Client: The target is a KTSC domain-containing protein from Ferrovibrio, possibly just one domain of it, and the binder is a nanobody.

Target sequence: MALTKLVMNPVKSSNLSAVGYDPESKTMRVEFNGGARHDYSGITPEQFTDFMSAESKGKHFHKNFRSRSSKPVRDTD

Starting nanobody: EVQLVESGGGLVQAGGSLRLSCVASGITLGNNLHAWYRQPPGNERDWVATILRDQTYYADSVKGRFTVSRDNAKNTLYLQMNSLEPEDTATYYCWDSANNIWGQGTLVTVSS

Here is the predicted structure of the unmutated complex.
Amino acid sequence: MALTKLVMNPVKSSNLSAVGYDPESKTMRVEFNGGARHDYSGITPEQFTDFMSAESKGKHFHKNFRSRSSKPVRDTD
Amino acid sequence: EVQLVESGGGLVQAGGSLRLSCVASGITLGNNLHAWYRQPPGNERDWVATILRDQTYYADSVKGRFTVSRDNAKNTLYLQMNSLEPEDTATYYCWDSANNIWGQGTLVTVSS
């Protein structure tokens, strides 16, 4: 599960700043408004599409992804 | 007055190809997230493909056979469908995520 730098897509949300996705590793990276980034594994492209289409990404994230394990992203690259 | 209008559907033999078009008016597609969905007869609408800027994503059932693209000069989203199978029979819809606007759909029927 080696991850490269992902293209991050800015989002409008009270809690989230940007979201990136790598379909090969099925990894979604979420950047929060404080600048912290977390990686979520096991995310299908459809789930990413549904998330990016949500009217409230904060609510969608809480409902669908918050219970999943995540890994903090460190600025080591 | 924002509209998405799909076209290019029709009857095709299994193994054949079709190119669907989705012409946008009242908005500019730009680099925003757009998608194709399909609704098989008597079933729920299924996600098919997504384009966001230069990034494309596909459902496993269509990967390698379908290609989504966008021509911003024509304000048009495309779905190239190759190696069509009877299971691809559905009404195909394009969708603009920013405005939550759907097209009217175009019917694709794949005969065996």

How do they sit together?

Consultant: Every structure and binding effect here is a model's prediction, not an experimental result. Numbering runs sequentially along each chain, with no antibody scheme.

The nanobody covers a helical stretch of the target and its neighbouring strand and loops. Framework W47 lies against target P45, E46 and T49, while CDR1's L33 meets target M52. CDR2 spans target V7, N9, Y21, P23, F48 and T49. In CDR3, W95 and S97 rest against target S53. Each trial is compared with the baseline, the best design so far.

Client: The first substitution is N to D at position 31, a CDR1 residue with no lasting target contact.

Consultant: The ranking is essentially unchanged, so the baseline stays. D31 makes no steady contact either, which probably leaves its charge little to act on.

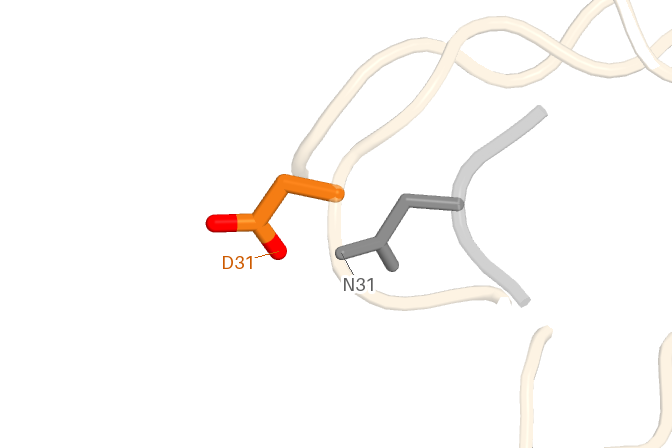
N to D at binder position 31, with no target residue near enough to draw; close-ups show old side chains in gray, new ones in orange and target residues in blue. These views use one predicted model apiece and draw its polar contacts as dashes; the text counts only contacts that most of the models share.

Client: What about T to D at position 50? That threonine touches and hydrogen-bonds to target T49.

Consultant: It ranks lower, and no reliable binding arrangement emerges. Aspartate lacks threonine's hydroxyl and methyl, and its charge may be costly to bury against the helix.

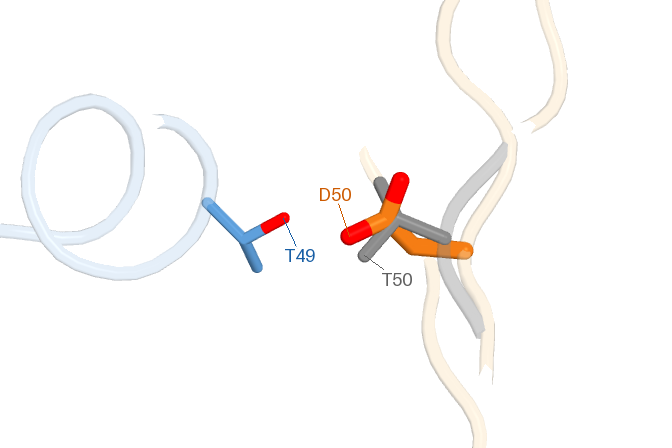
T to D at position 50, overlaid on the baseline pose beside target T49.

Client: Next is Y to R at position 57, where the ring lies against target Y21, P23 and F48.

Consultant: That is predicted to weaken binding, with the nanobody's placement uncertain. Those target residues form a largely nonpolar patch, plausibly a poor home for a charged group.

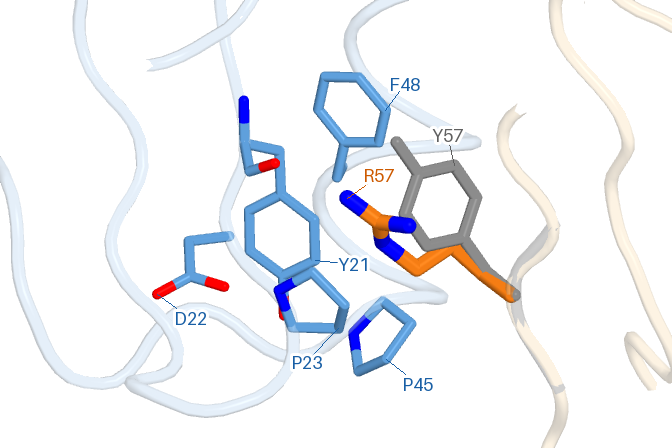
Y to R at position 57, overlaid on the baseline pose near target Y21, P23 and F48.

Client: Suppose L to Y at position 52 comes with Y to Q at position 57. The leucine touches target N9 and F48, beside the tyrosine's patch.

Consultant: A predicted loss, again without a dependable pose. Tyrosine may crowd position 52, or glutamine may be too polar for the patch; the pair doesn't separate them.

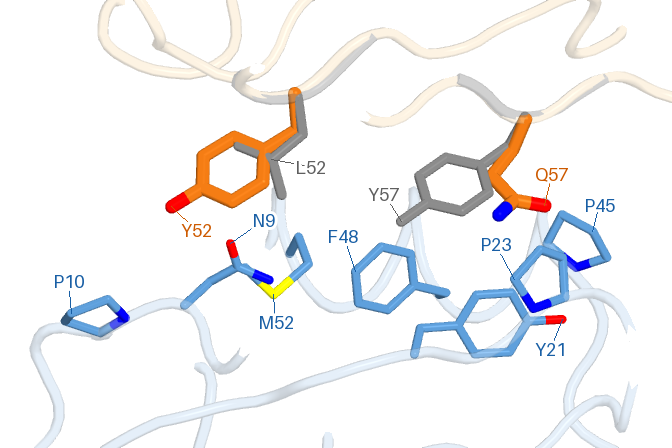
L to Y at position 52 and Y to Q at position 57, overlaid on the baseline pose near target N9, Y21, P23 and F48.

Client: And L to Y at position 52 with Y to H at position 57, replacing the same contacts?

Consultant: This also ranks lower, and its placement is unresolved. Keeping a ring at 57 isn't enough here, though the tyrosine at 52 could be the problem in both trials.

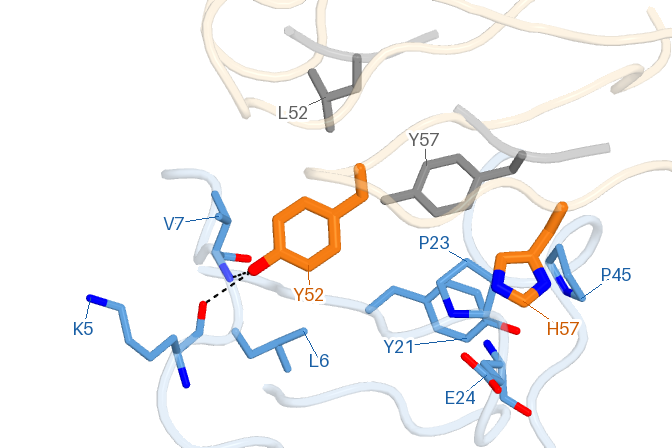
L to Y at position 52 and Y to H at position 57, with target V7, Y21, P23 and P45 among those drawn.

Client: How about R to E at position 53 with Y to E at position 57? The arginine hydrogen-bonds to target N9, and the tyrosine covers the nonpolar patch.

Consultant: Binding is predicted to weaken, with no trustworthy pose. Glutamate cannot donate a hydrogen bond as arginine does, and at 57 it brings charge to a greasy surface. Either could matter.

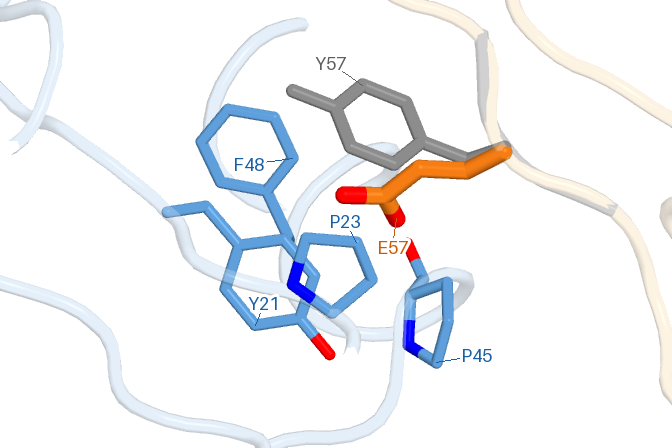
Y to E at position 57, overlaid on the baseline pose near target Y21, P23, P45 and F48.

Client: Now H to N at position 34, which has no steady target contact, with Y to L at position 57, on that same patch.

Consultant: The pair ranks higher and becomes the baseline. Binder L57 keeps target Y21, P23 and F48 and adds P45. Binder Q55 gains a hydrogen bond to the target's Y21 backbone, and binder L33 reaches target T49, although binder R53 loses its bond to target N9. A compact nonpolar side chain may let CDR2 settle better. Binder N34 makes no steady contact, but an indirect contribution remains possible.

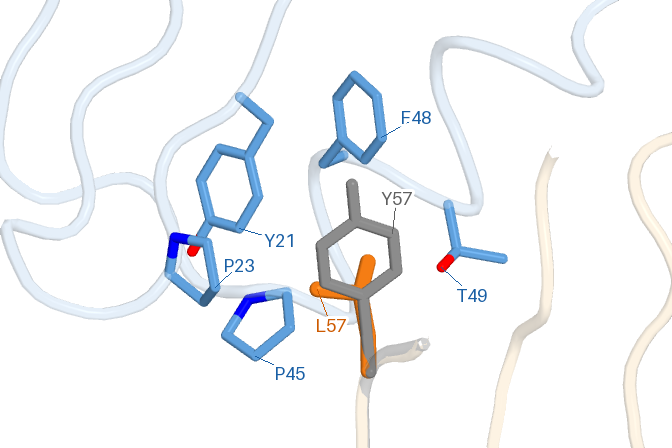
Y to L at position 57, among target Y21, P23, P45, F48 and T49.

Client: What does A to E at position 98 do? This CDR3 alanine doesn't steadily touch the target.

Consultant: It brings a predicted gain and is carried forward. The glutamate has no steady contact either, though binder R53 recovers its bond to target N9. Attraction to nearby target K12 is conceivable, but the contacts don't establish the cause.

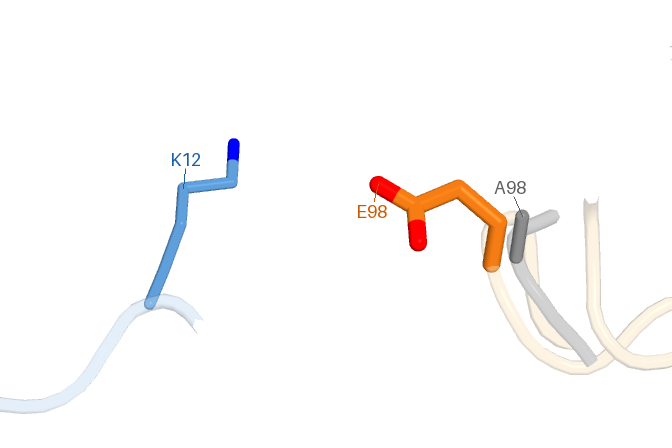
A to E at position 98, near target K12.

Client: Then L to V at position 52, where leucine now touches target N9, F48 and M52.

Consultant: A large predicted loss. Valine retains only N9. Binder Y37 picks up target T49 and D50, and binder L33 reaches target F48, but binder T50, R53 and S97 all lose contacts. Valine is probably too short to fill leucine's space, so the interface rearranges.

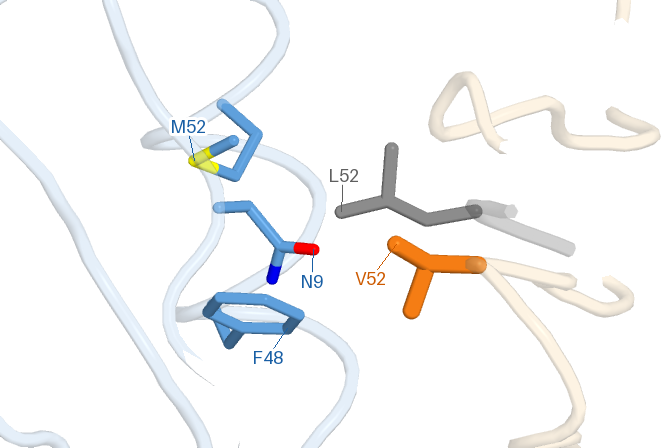
L to V at position 52, beside target N9, F48 and M52.

Client: And L to T at position 33, which rests against target T49 and M52?

Consultant: It ranks lower. The pose shifts, and threonine only grazes target N9 and F48. Binder Y37 gains hydrogen bonds to the helix backbone, while binder L52 and R53 let go of target N9. Leucine's nonpolar bulk seems to help hold the nanobody in position.

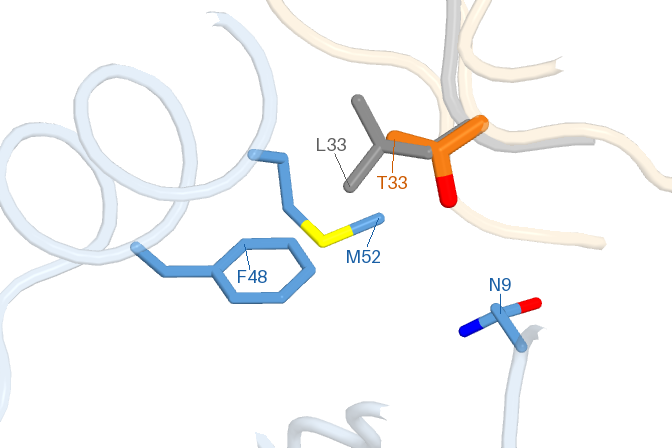
L to T at position 33, with the old binder overlaid on the new pose near target N9, F48 and M52.

Client: Take S to H at position 97 with E to Q at position 98. The serine touches target S53; the glutamate has no steady partner.

Consultant: Together they are predicted to weaken binding greatly. Binder H97 meets target M52 instead, Q98 has no steady contact, and binder R53 loses its hydrogen bond. Histidine's bulk could displace the loop, or the missing charge could matter.

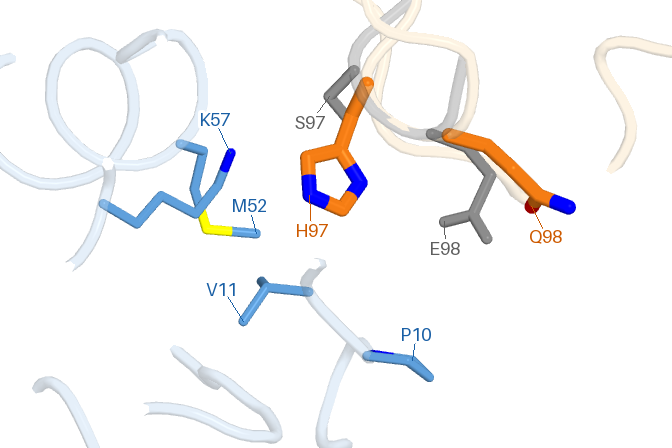
S to H at position 97 and E to Q at position 98, with the old binder overlaid on the new pose near target P10, V11, M52 and K57.

Client: What about N to H at position 34 with L to Y at position 57? The asparagine has no steady contact, while the leucine covers target Y21, P23, P45 and F48.

Consultant: Restoring these starting residues ranks far lower. Tyrosine misses target P45, and binder Q55 loses its bond to the target backbone. That mirrors the earlier gain and supports the pair, still without isolating either member.

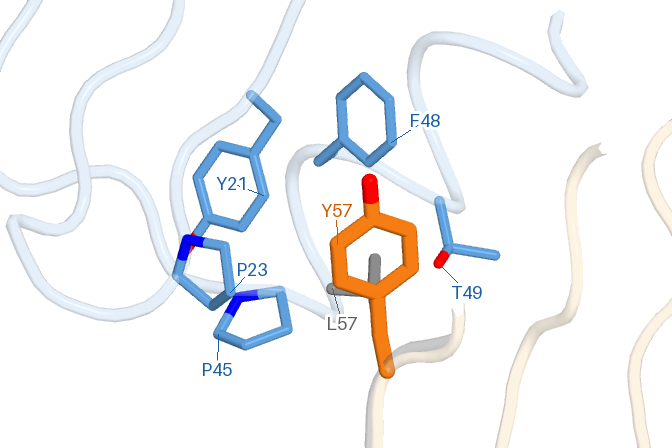
L to Y at position 57, among target Y21, P23, P45, F48 and T49.

Client: Next, L to N at position 52, the leucine against target N9, F48 and M52.

Consultant: The predicted loss is large. Asparagine hydrogen-bonds to N9 but gives up F48 and M52, and the surroundings rearrange as they do with valine. A polar bond apparently cannot replace the nonpolar fit.

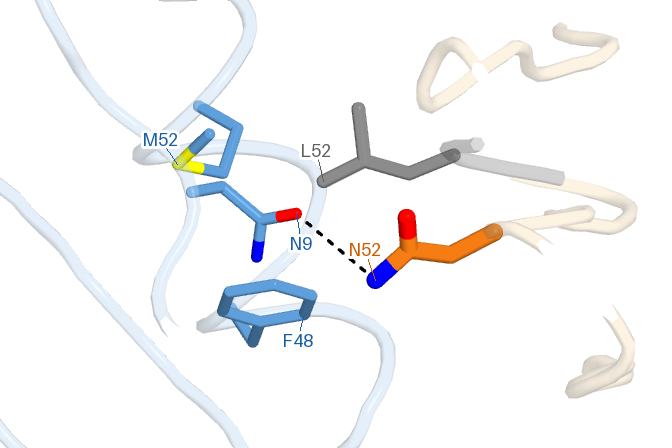
L to N at position 52, beside target N9, F48 and M52.

Client: And N to K at position 100, a CDR3 residue without a steady target contact?

Consultant: This ranks far higher and joins the baseline. Lysine reaches target E55, and binder W95 gains a hydrogen bond to target S53. Binder T50 lies less snugly against target T49 but keeps its hydrogen bond. A long, positive side chain plausibly suits the acidic E55, although the model shows contact rather than a definite salt bridge.

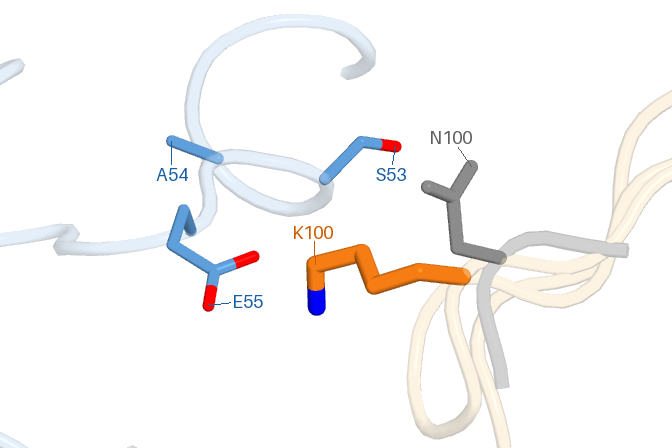
N to K at position 100, near target S53, A54 and E55.

Client: How does L to I at position 52 fare? Here leucine touches target N9 and F48.

Consultant: It is predicted to weaken binding sharply. The nanobody adopts a different pose, with isoleucine against target P23. The two side chains are the same size, so branching closer to the backbone may be what spoils the fit.

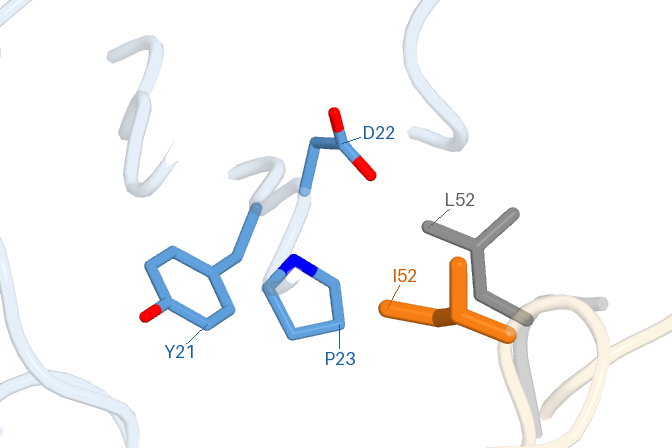
L to I at position 52, with the old binder overlaid on the new pose near target Y21, D22 and P23.

Client: Consider T to N at position 50 with S to T at position 97. They respectively hydrogen-bond to target T49 and touch target S53.

Consultant: The pair ranks much lower and finds no convincing pose. Both sites may have little room for a different shape, but either substitution could be responsible.

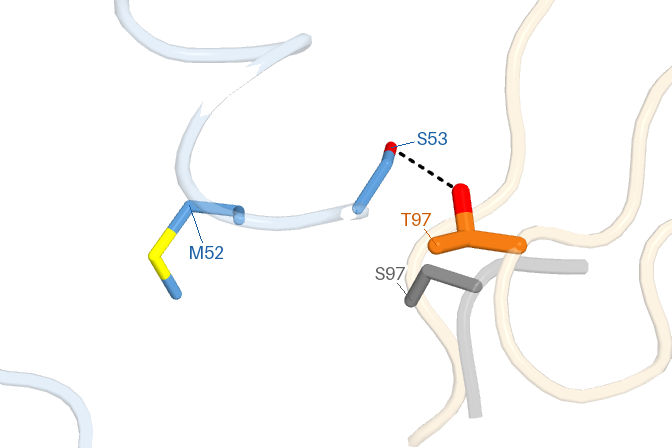
S to T at position 97, near target M52 and S53.

Client: What of L to S at position 33 with R to Y at position 53? The leucine meets target T49 and M52; the arginine bonds to target N9.

Consultant: A large predicted loss. Serine only brushes target M52, and tyrosine rests against target N9 without the hydrogen bond. Binder T50 regains its close fit with target T49, evidently too little compensation. Both the lost bulk and the lost bond may contribute.

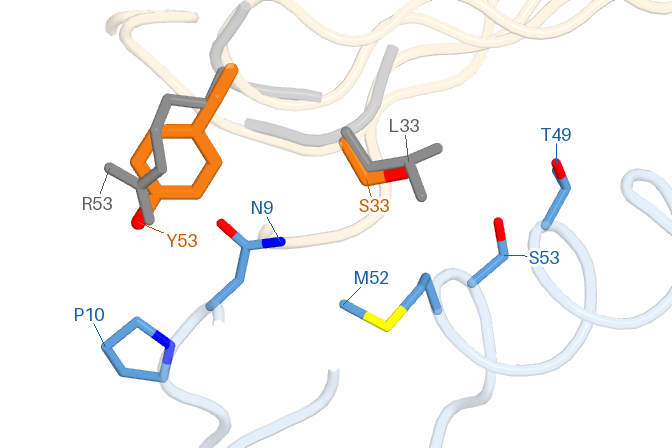
L to S at position 33 and R to Y at position 53, near target N9, P10, T49, M52 and S53.

Client: Then L to D at position 33, again at target T49 and M52, with E to P at position 98, which only skims target K12.

Consultant: This ranks far lower, with no reliable placement. Aspartate puts charge where leucine covers a methionine, while proline removes a charge and constrains CDR3's backbone. Their shares are unknown.

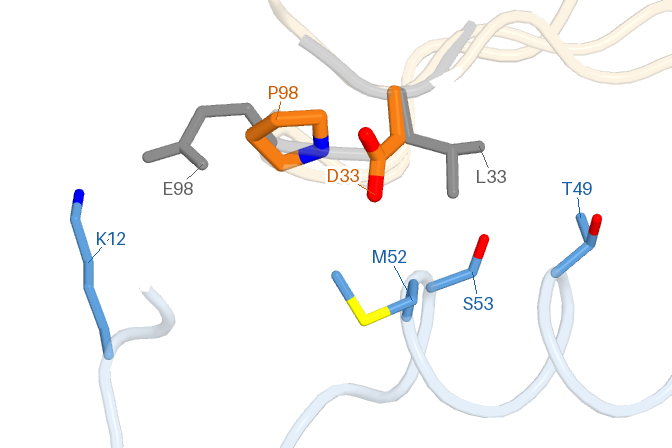
L to D at position 33 and E to P at position 98, overlaid on the baseline pose near target K12, T49, M52 and S53.

Client: And L to I at position 52 with K to V at position 100? The leucine touches target N9 and F48, and the lysine target E55.

Consultant: It ranks lower. Isoleucine keeps N9 but loses F48, and valine has no steady contact, probably being too short to reach E55. The loss is smaller than with isoleucine alone, which the contacts don't readily explain.

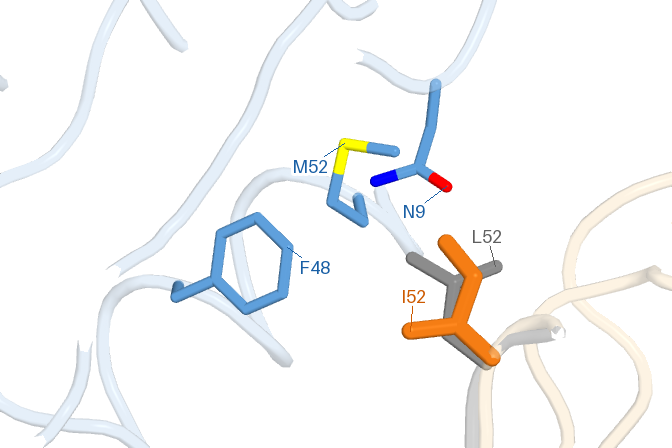
L to I at position 52, beside target N9, F48 and M52.

Client: Which design is best overall?

Consultant: The one combining H to N at position 34, Y to L at position 57, A to E at position 98 and N to K at position 100. It ranks far higher than the start, and its interface is predicted with confidence.

Final nanobody: EVQLVESGGGLVQAGGSLRLSCVASGITLGNNLNAWYRQPPGNERDWVATILRDQTLYADSVKGRFTVSRDNAKNTLYLQMNSLEPEDTATYYCWDSENKIWGQGTLVTVSS

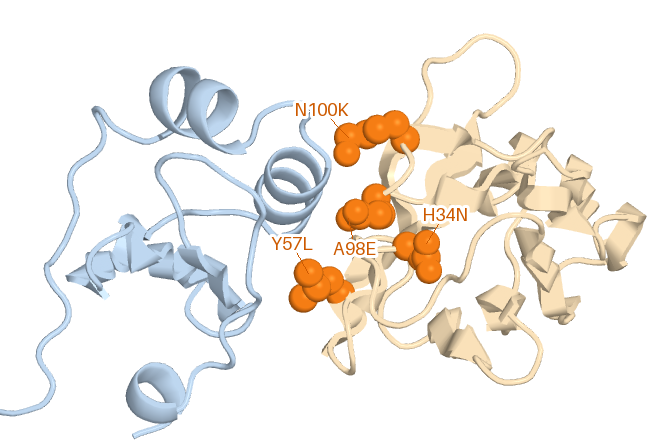
The final complex, with the target in pale blue, the binder in pale orange and side chains that differ from the start as orange spheres.

Client: So what does this target want from a binder?

Consultant: The predictions favor a nonpolar core of binder leucines: L33 against target T49 and M52, L52 against target N9 and F48, and L57, paired with binder N34, on target Y21, P23, P45 and F48. Binder W47, never varied, also covers the helix.

Around that core, they favor hydrogen bonds from binder T50, R53, Q55 and W95 to target T49, N9, the Y21 backbone and S53, respectively. In CDR3, they favor a small S97, glutamate at 98 for reasons that remain unclear, and especially a long, positive K100 reaching target E55.

They argue against charged or polar replacements for the leucines, aspartate at binder position 50, and even close relatives of leucine at binder position 52. Extra hydrogen bonds do not appear to make up for a poorer nonpolar fit.